# Designing a nanobody against a BrnT family toxin

The target is a bacterial BrnT family toxin: MRFIWDENKRQSNLDKHGFDFVDAFQVFEGATLTFEDDRYAYGEQRFITLGLLSGRVVVIAHTEVGDEIRVISMREGTKREQIIFFQSLSN

The starting nanobody, numbered sequentially along its chain: QLQLVESGGGLVQAGGSMRLSCAASRNISSYWIGWHRQAPGKQRELVAKIIADATNYADSVKGRFTISRDNTKNTVYLQMNSLKVEDTAVYYCAALHVLTGDEYWGQGTQVTVSS

Predicted structure:
Amino acid sequence: MRFIWDENKRQSNLDKHGFDFVDAFQVFEGATLTFEDDRYAYGEQRFITLGLLSGRVVVIAHTEVGDEIRVISMREGTKREQIIFFQSLSN
Amino acid sequence: QLQLVESGGGLVQAGGSMRLSCAASRNISSYWIGWHRQAPGKQRELVAKIIADATNYADSVKGRFTISRDNTKNTVYLQMNSLKVEDTAVYYCAALHVLTGDEYWGQGTQVTVSS
């Protein structure tokens, strides 16, 4: 699994949210909850992955083509998203 | 706007089985979907919920009820086995969008378990 991104977006995401895309692989190595982002017509299939980074619930927006994951954004989960993520693990 | 339509309810003898269906008007992969029920004179209670492949059940139905989904049909199912008179209720399908928190409800389907 390879991770790719736009470098300008990596910098702006780090500045805005405090998360660096270089750490996304650690989130995907652990338990995750992934679903398609249906909020908008993006012109491509987009996904949301909830997972853990250093004990924090993070939310990653991404696309996928083959074995490549293109990271679009990375932020801390809202309280609702954190509750849903942990409930998805209790099975 | 998501629309939910329940079906499959009716009359069944105690010890019997029944499957409820909840058909959604569009893709449901981003939704936490639950079945709730409301017996006469009681508060509505969550019975089962599903997000992706993760499922949770109320203690009163564990081992008897199974929630599942078919994303190709935008449908969530509740398989109810070993039914008891206490399971008599109106069963509602509800959906909560993980990202927005928007909540949608079906009209309900009556399940009646006779002794």

Every structure here is a computed model, and every binding outcome is a prediction rather than a measurement.

## Design 1

Problem: Binder A54, in CDR2, rests against target S88. Is A to L at position 54 positive, negative, or null for affinity?

Solution: Strongly negative, by prediction. The model finds no reliable placement for this binder, so there are no new contacts to read. Leucine may be too bulky for the way the starting design sits, and that design remains the current lead.

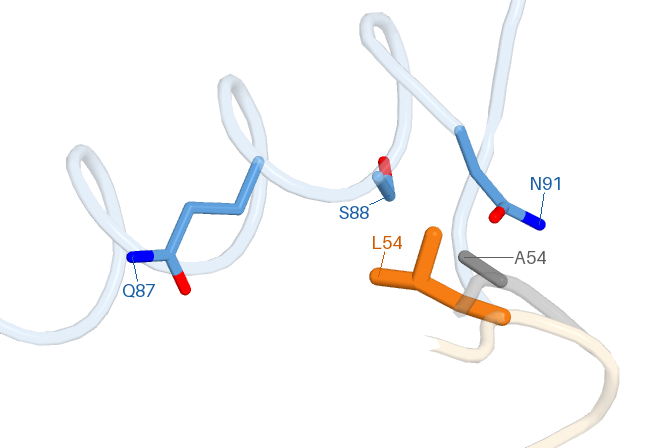
A to L at position 54, with the old side chain gray, the new one orange, and target Q87, S88 and N91 blue. In every panel, a dashed line is a polar contact in that particular model; the description keeps to bonds found in a majority of the models.

## Design 2

Problem: Binder S30, in CDR1, lies against target F35 and hydrogen-bonds to D38, while binder D53 has no lasting contact. What do S to G at position 30 and D to E at position 53 do to the strength of the complex?

Solution: They are predicted to strengthen it, and both carry forward. G30 grazes target F35, and E53 brushes N91. Binder W32 trades packing for a hydrogen bond with target Q87, binder K49 loses its bond there, and binder I51 gains target I84. This resettling may explain the gain, but neither replacement can be credited alone.

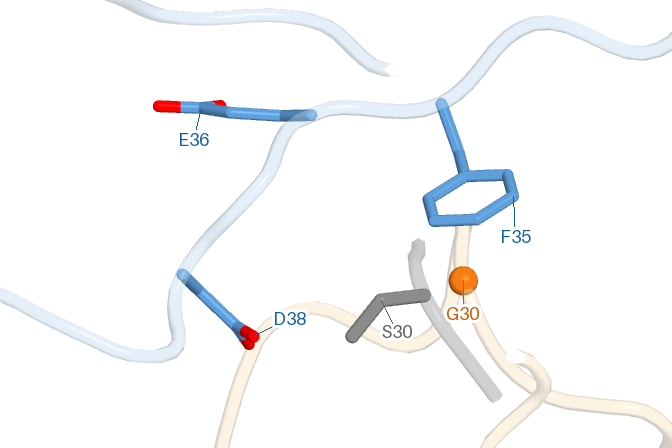
S to G at position 30, with target F35, E36 and D38.

## Design 3

Problem: Binder S29 lightly touches target F35 and E36. What verdict would you give S to K at position 29?

Solution: Unfavourable; predicted binding goes down, so serine stays. K29 only skims target F35 and forms no salt bridge with E36. A long, charged side chain probably costs something here without finding a partner.

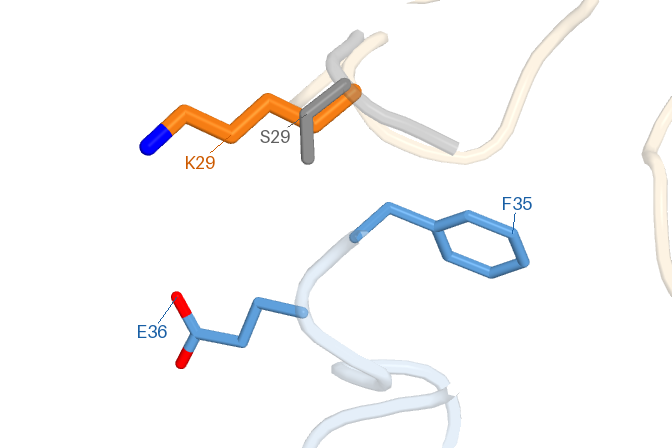
S to K at position 29, beside target F35 and E36.

## Design 4

Problem: Binder I51 nestles among target L33, I84 and S88. True or false: with I to M at position 51, the nanobody binds less tightly than the current lead.

Solution: True, in the model, and the replacement is dropped. M51 keeps target L33 and reaches F35, but leaves I84 and S88. Binder W32 slips from bonding target Q87 to packing against it, while binder S29 bonds to the target's E36 backbone. Flexible methionine may fill this hollow less snugly than branched isoleucine.

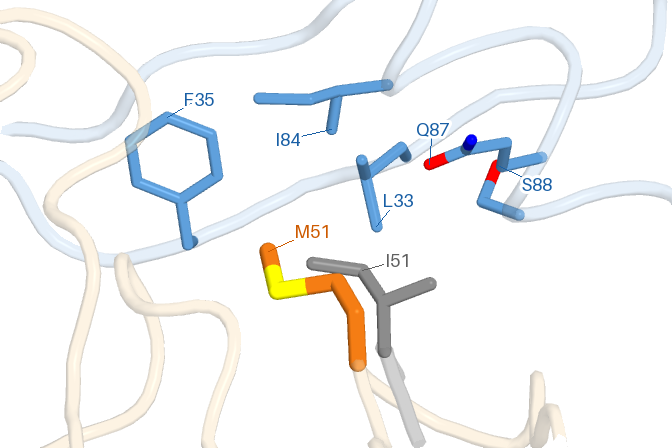
I to M at position 51, among target L33, F35, I84, Q87 and S88.

## Design 5

Problem: Binder H97, in CDR3, leans on target R39. Statement: H to T at position 97 would impair recognition. True?

Solution: True, recognition is expected to suffer, so histidine stays. T97 gives up target R39 and only grazes R80, although binder N27 and S29 gain hydrogen bonds to target E36. Threonine probably cannot replace the flat ring lying against the arginine.

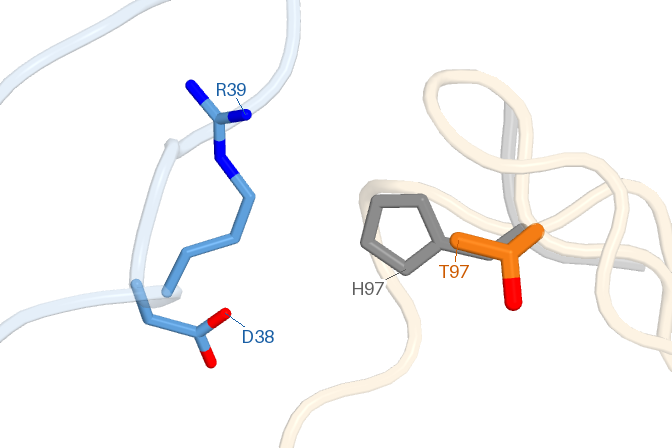
H to T at position 97, with target D38 and R39.

## Design 6

Problem: Binder S29 still brushes target F35 and E36. Before S to G at position 29 goes on the order sheet, does it hurt binding?

Solution: No, it is predicted to help, and it joins the current lead. G29 keeps only a faint touch on target F35, so contacts do not explain the gain. Since lysine fares worse, CDR1 may benefit from less bulk or a freer backbone here.

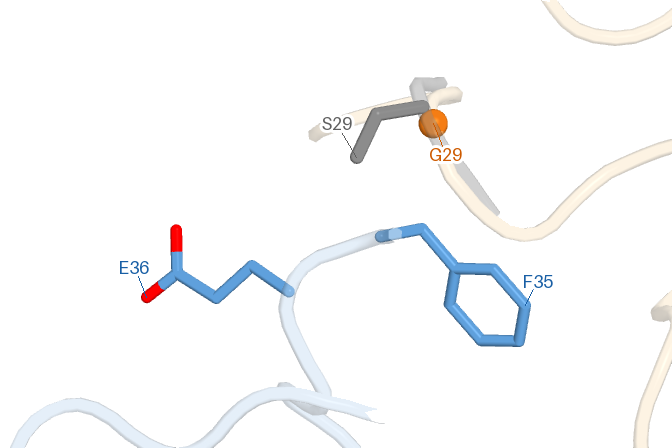
S to G at position 29, beside target F35 and E36.

## Design 7

Problem: Binder A52 just reaches target L33. Would you rate A to G at position 52 as positive, negative, or null for affinity?

Solution: Positive, the model says, and it is kept. G52 has the same slight contact with target L33. Glycine may let CDR2 settle more comfortably, though the contacts offer no evidence of it.

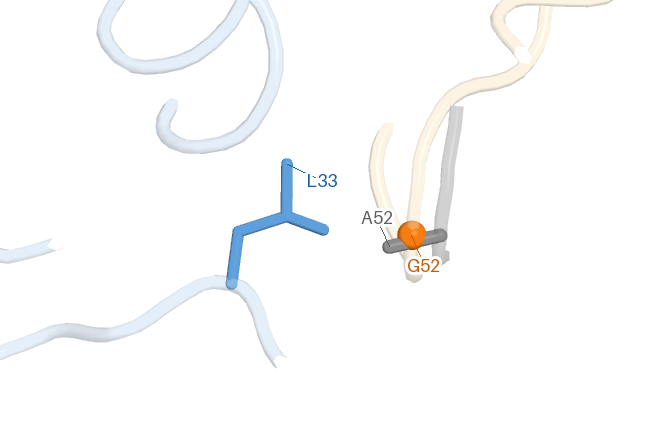
A to G at position 52, next to target L33.

## Design 8

Problem: Binder Y31 makes no stable contact with the target. What does Y to S at position 31 do to the strength of the complex?

Solution: It weakens the modelled complex, so tyrosine stays. S31 also has no partner, but other contacts shift. Binder R26 loses its salt bridge to target D38, W32 its bond to target Q87, and I51 its hold on target I84. Binder N27 gains target E36 and D38, and binder G29 also bonds to D38. The tyrosine ring plausibly supports the shape of CDR1.

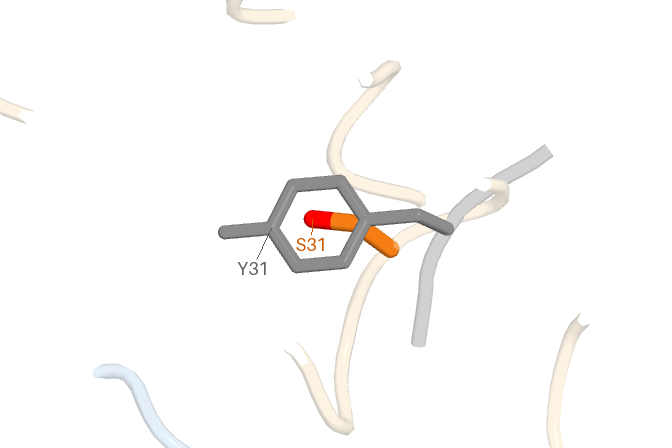
Y to S at position 31, with no target residue near enough to draw.

## Design 9

Problem: Binder G101, in CDR3, grazes target R80. What is your verdict on G to Q at position 101?

Solution: Very unfavourable; computed binding falls sharply, and glycine stays. Q101 presses against target R80, and the backbones of binder V98 and L99 both lose their hydrogen bonds to that arginine. Binder I51 also leaves target Q87. The added side chain probably displaces R80 from its place against the loop.

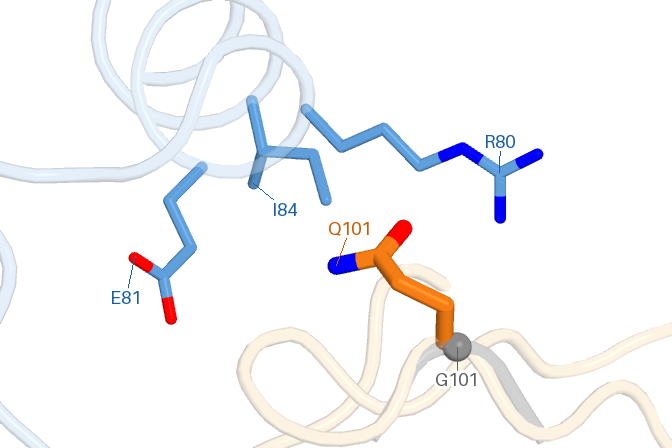
G to Q at position 101, with target R80, E81 and I84.

## Design 10

Problem: Binder R26 forms a salt bridge with target D38, and the backbone of binder E53 bonds to target N91. True or false: R to V at position 26 with E to F at position 53 loosens binding.

Solution: True, by a wide predicted margin, and neither is kept. V26 and F53 find no lasting partners, and target Q87 loses its contacts with binder W32 and I51. Losing polar links probably matters, but the blame cannot be divided between the replacements.

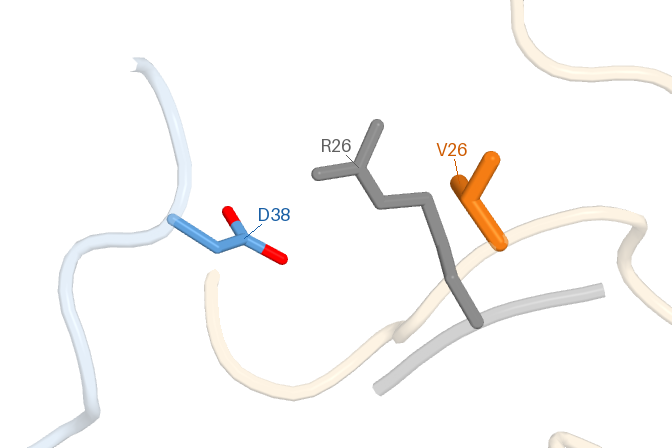
R to V at position 26, with target D38.

## Design 11

Problem: Binder W32 hydrogen-bonds to target Q87. Statement: W to L at position 32 would impair recognition. True?

Solution: Not true; predicted recognition improves, and leucine enters the current lead. L32 only brushes target I84 and Q87, so the hydrogen bond appears dispensable. A smaller hydrophobic side chain may sit more easily against this target helix.

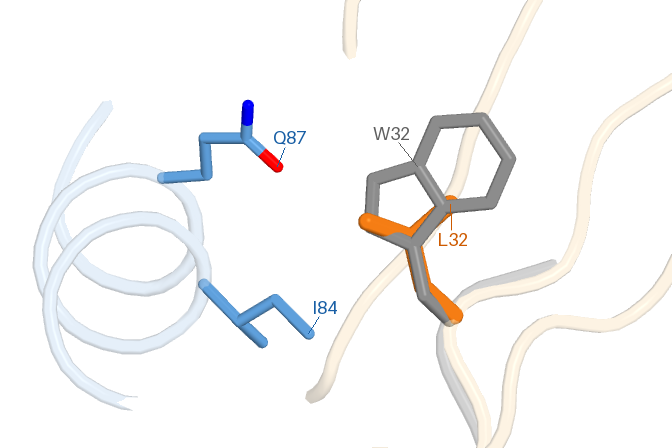
W to L at position 32, beside target I84 and Q87.

## Design 12

Problem: In the current lead, neither I33 nor E53 holds a steady target contact. Before we order I to V at position 33 with E to D at position 53, does the pair hurt binding?

Solution: No, it is essentially neutral in the model, and the current lead stands. V33 and D53 likewise lack partners. Each replacement removes one carbon while preserving the chemistry, which probably changes little.

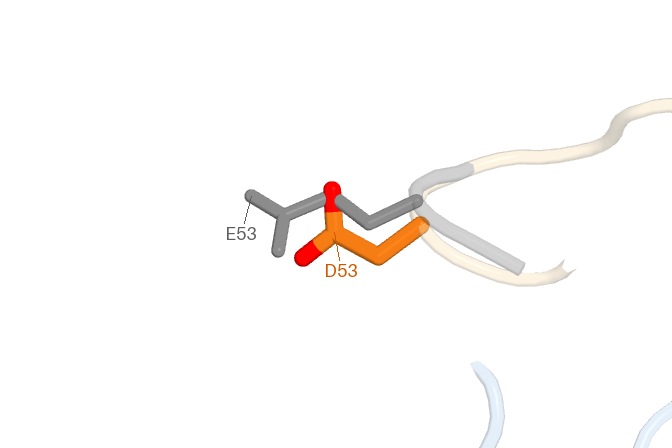
E to D at position 53, with the old binder laid onto the new pose and no target residue near enough to draw.

## Design 13

Problem: Binder N27 skims target D38, and binder A54 rests on target S88. How would you rate N to R at position 27 with A to L at position 54: positive, negative, or null?

Solution: Null, by prediction, so neither carries forward. R27 forms a salt bridge with target E36, and L54 meets target L33, S88 and L89. Binder G30 and L32 also gain contacts, but binder I51 trades target I84, Q87 and S88 for F35. Gains and losses may cancel. Compared with design 1, this suggests that leucine's effect at position 54 depends on the surrounding sequence.

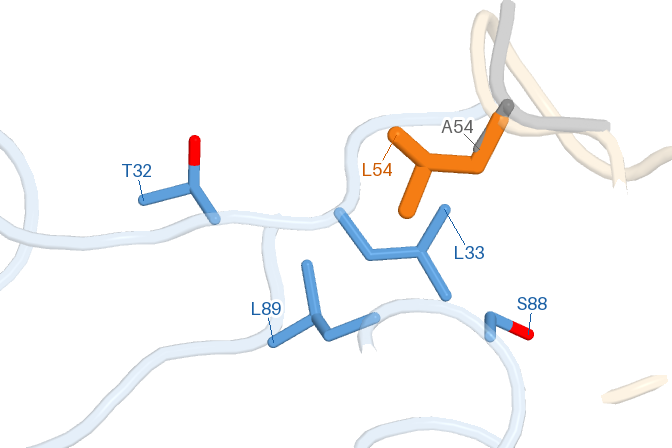
A to L at position 54, with target T32, L33, S88 and L89 and the old binder laid onto the new pose.

## Design 14

Problem: Binder R26 now only grazes target D38, while binder I51 sits against target L33, I84, Q87 and S88. What do R to H at position 26 and I to Y at position 51 do to the complex?

Solution: They are predicted to weaken it greatly, and both are dropped. H26 has no stable partner. Y51 keeps the other three contacts but loses target I84. It bonds to the target backbone at Q87 and S88, and binder K49 regains target Q87. Polar bonds may be a poor substitute for close aliphatic packing, although H26 could share the blame.

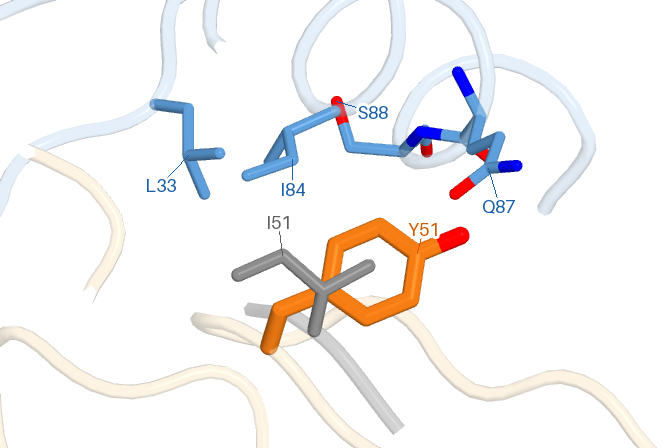
I to Y at position 51, among target L33, I84, Q87 and S88.

## Design 15

Problem: Binder L99 tucks against target F35, R39 and I48, and its backbone bonds to R80. What verdict does L to F at position 99 deserve?

Solution: Unfavourable; expected binding drops, and leucine stays. F99 keeps those contacts and adds target E81. Binder I51 shifts from target Q87 and S88 to F35, while binder K49 and N56 bond to target Q87. The larger ring may nudge the whole nanobody into a poorer fit.

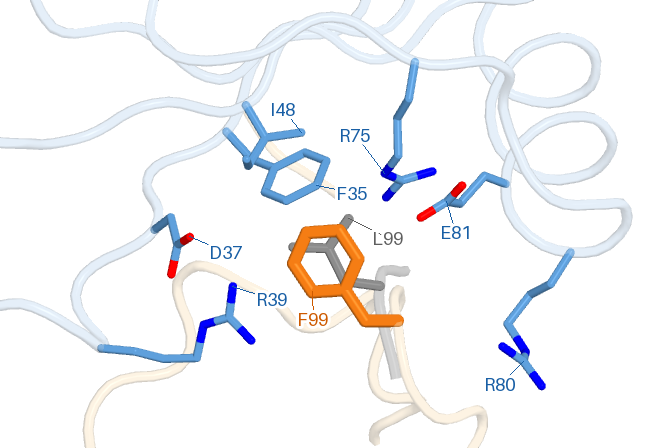
L to F at position 99, with target residues including F35, R39, I48, R80 and E81.

## Design 16

Problem: Binder I51 contacts target L33, I84, Q87 and S88, and binder A54 also meets S88. True or false: I to L at position 51 with A to V at position 54 loosens binding.

Solution: False; computed binding is roughly equal, and the current lead stands. L51 lies against target L33 and F35, and V54 against L33 and S88. Binder N27 and G29 gain hydrogen bonds to target E36, and binder G30 to target D38. These may offset the helix packing lost at position 51.

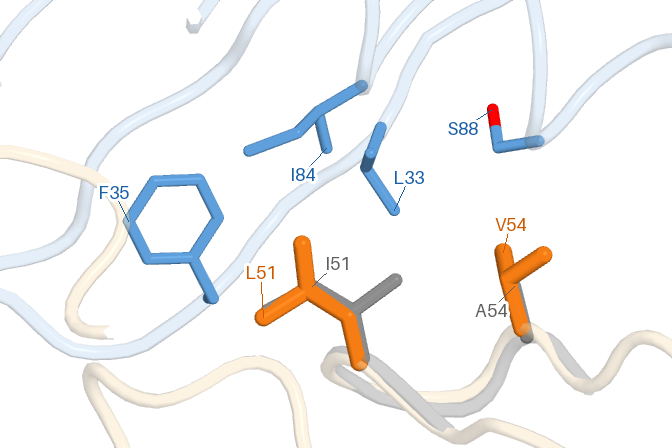
I to L at position 51 and A to V at position 54, with target L33, F35, I84 and S88 and the old binder laid onto the new pose.

## What the target wants

The best overall is design 11: QLQLVESGGGLVQAGGSMRLSCAASRNIGGYLIGWHRQAPGKQRELVAKIIGEATNYADSVKGRFTISRDNTKNTVYLQMNSLKVEDTAVYYCAALHVLTGDEYWGQGTQVTVSS

It carries five replacements, giving G29, G30, L32, G52 and E53, and is predicted to bind far better than the start, with a confidently modelled interface.

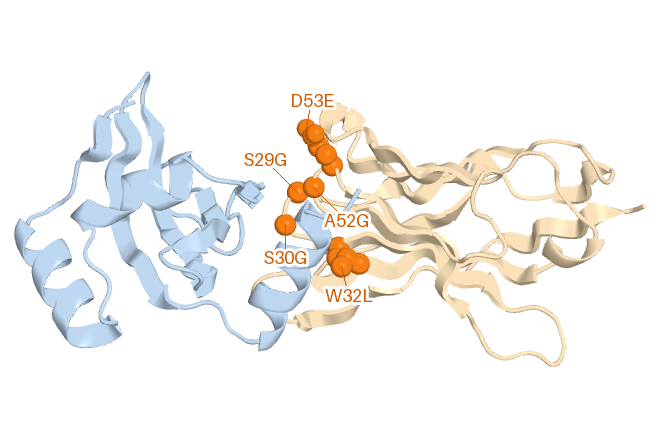
The final complex, with the target pale blue, the binder pale orange and the side chains that differ from the start as orange spheres.

The predictions favor an interface carried by CDR2 and CDR3. In CDR2, they favor branched, aliphatic I51 between target L33 and the helix bearing I84, Q87 and S88. Alanine suffices at binder position 54, and the binder's T55 backbone bonds to target N91. In CDR3, they favor the H97 ring against target R39, with moderately sized hydrophobic V98 and L99 covering target F35, I48 and I84. Glycine at binder position 101 appears to leave room for their backbone bonds to target R80.

Around this core, the predictions favor glycine at binder positions 29 and 52, leucine over tryptophan at 32, and keeping Y31; G30 and E53 are supported as a pair. They disfavor lysine at 29, methionine at 51, threonine at 97 and added bulk at 99 or 101. Replacing binder R26 or putting an aromatic ring at 51 or 53 also looks risky, though those changes appear only in combination.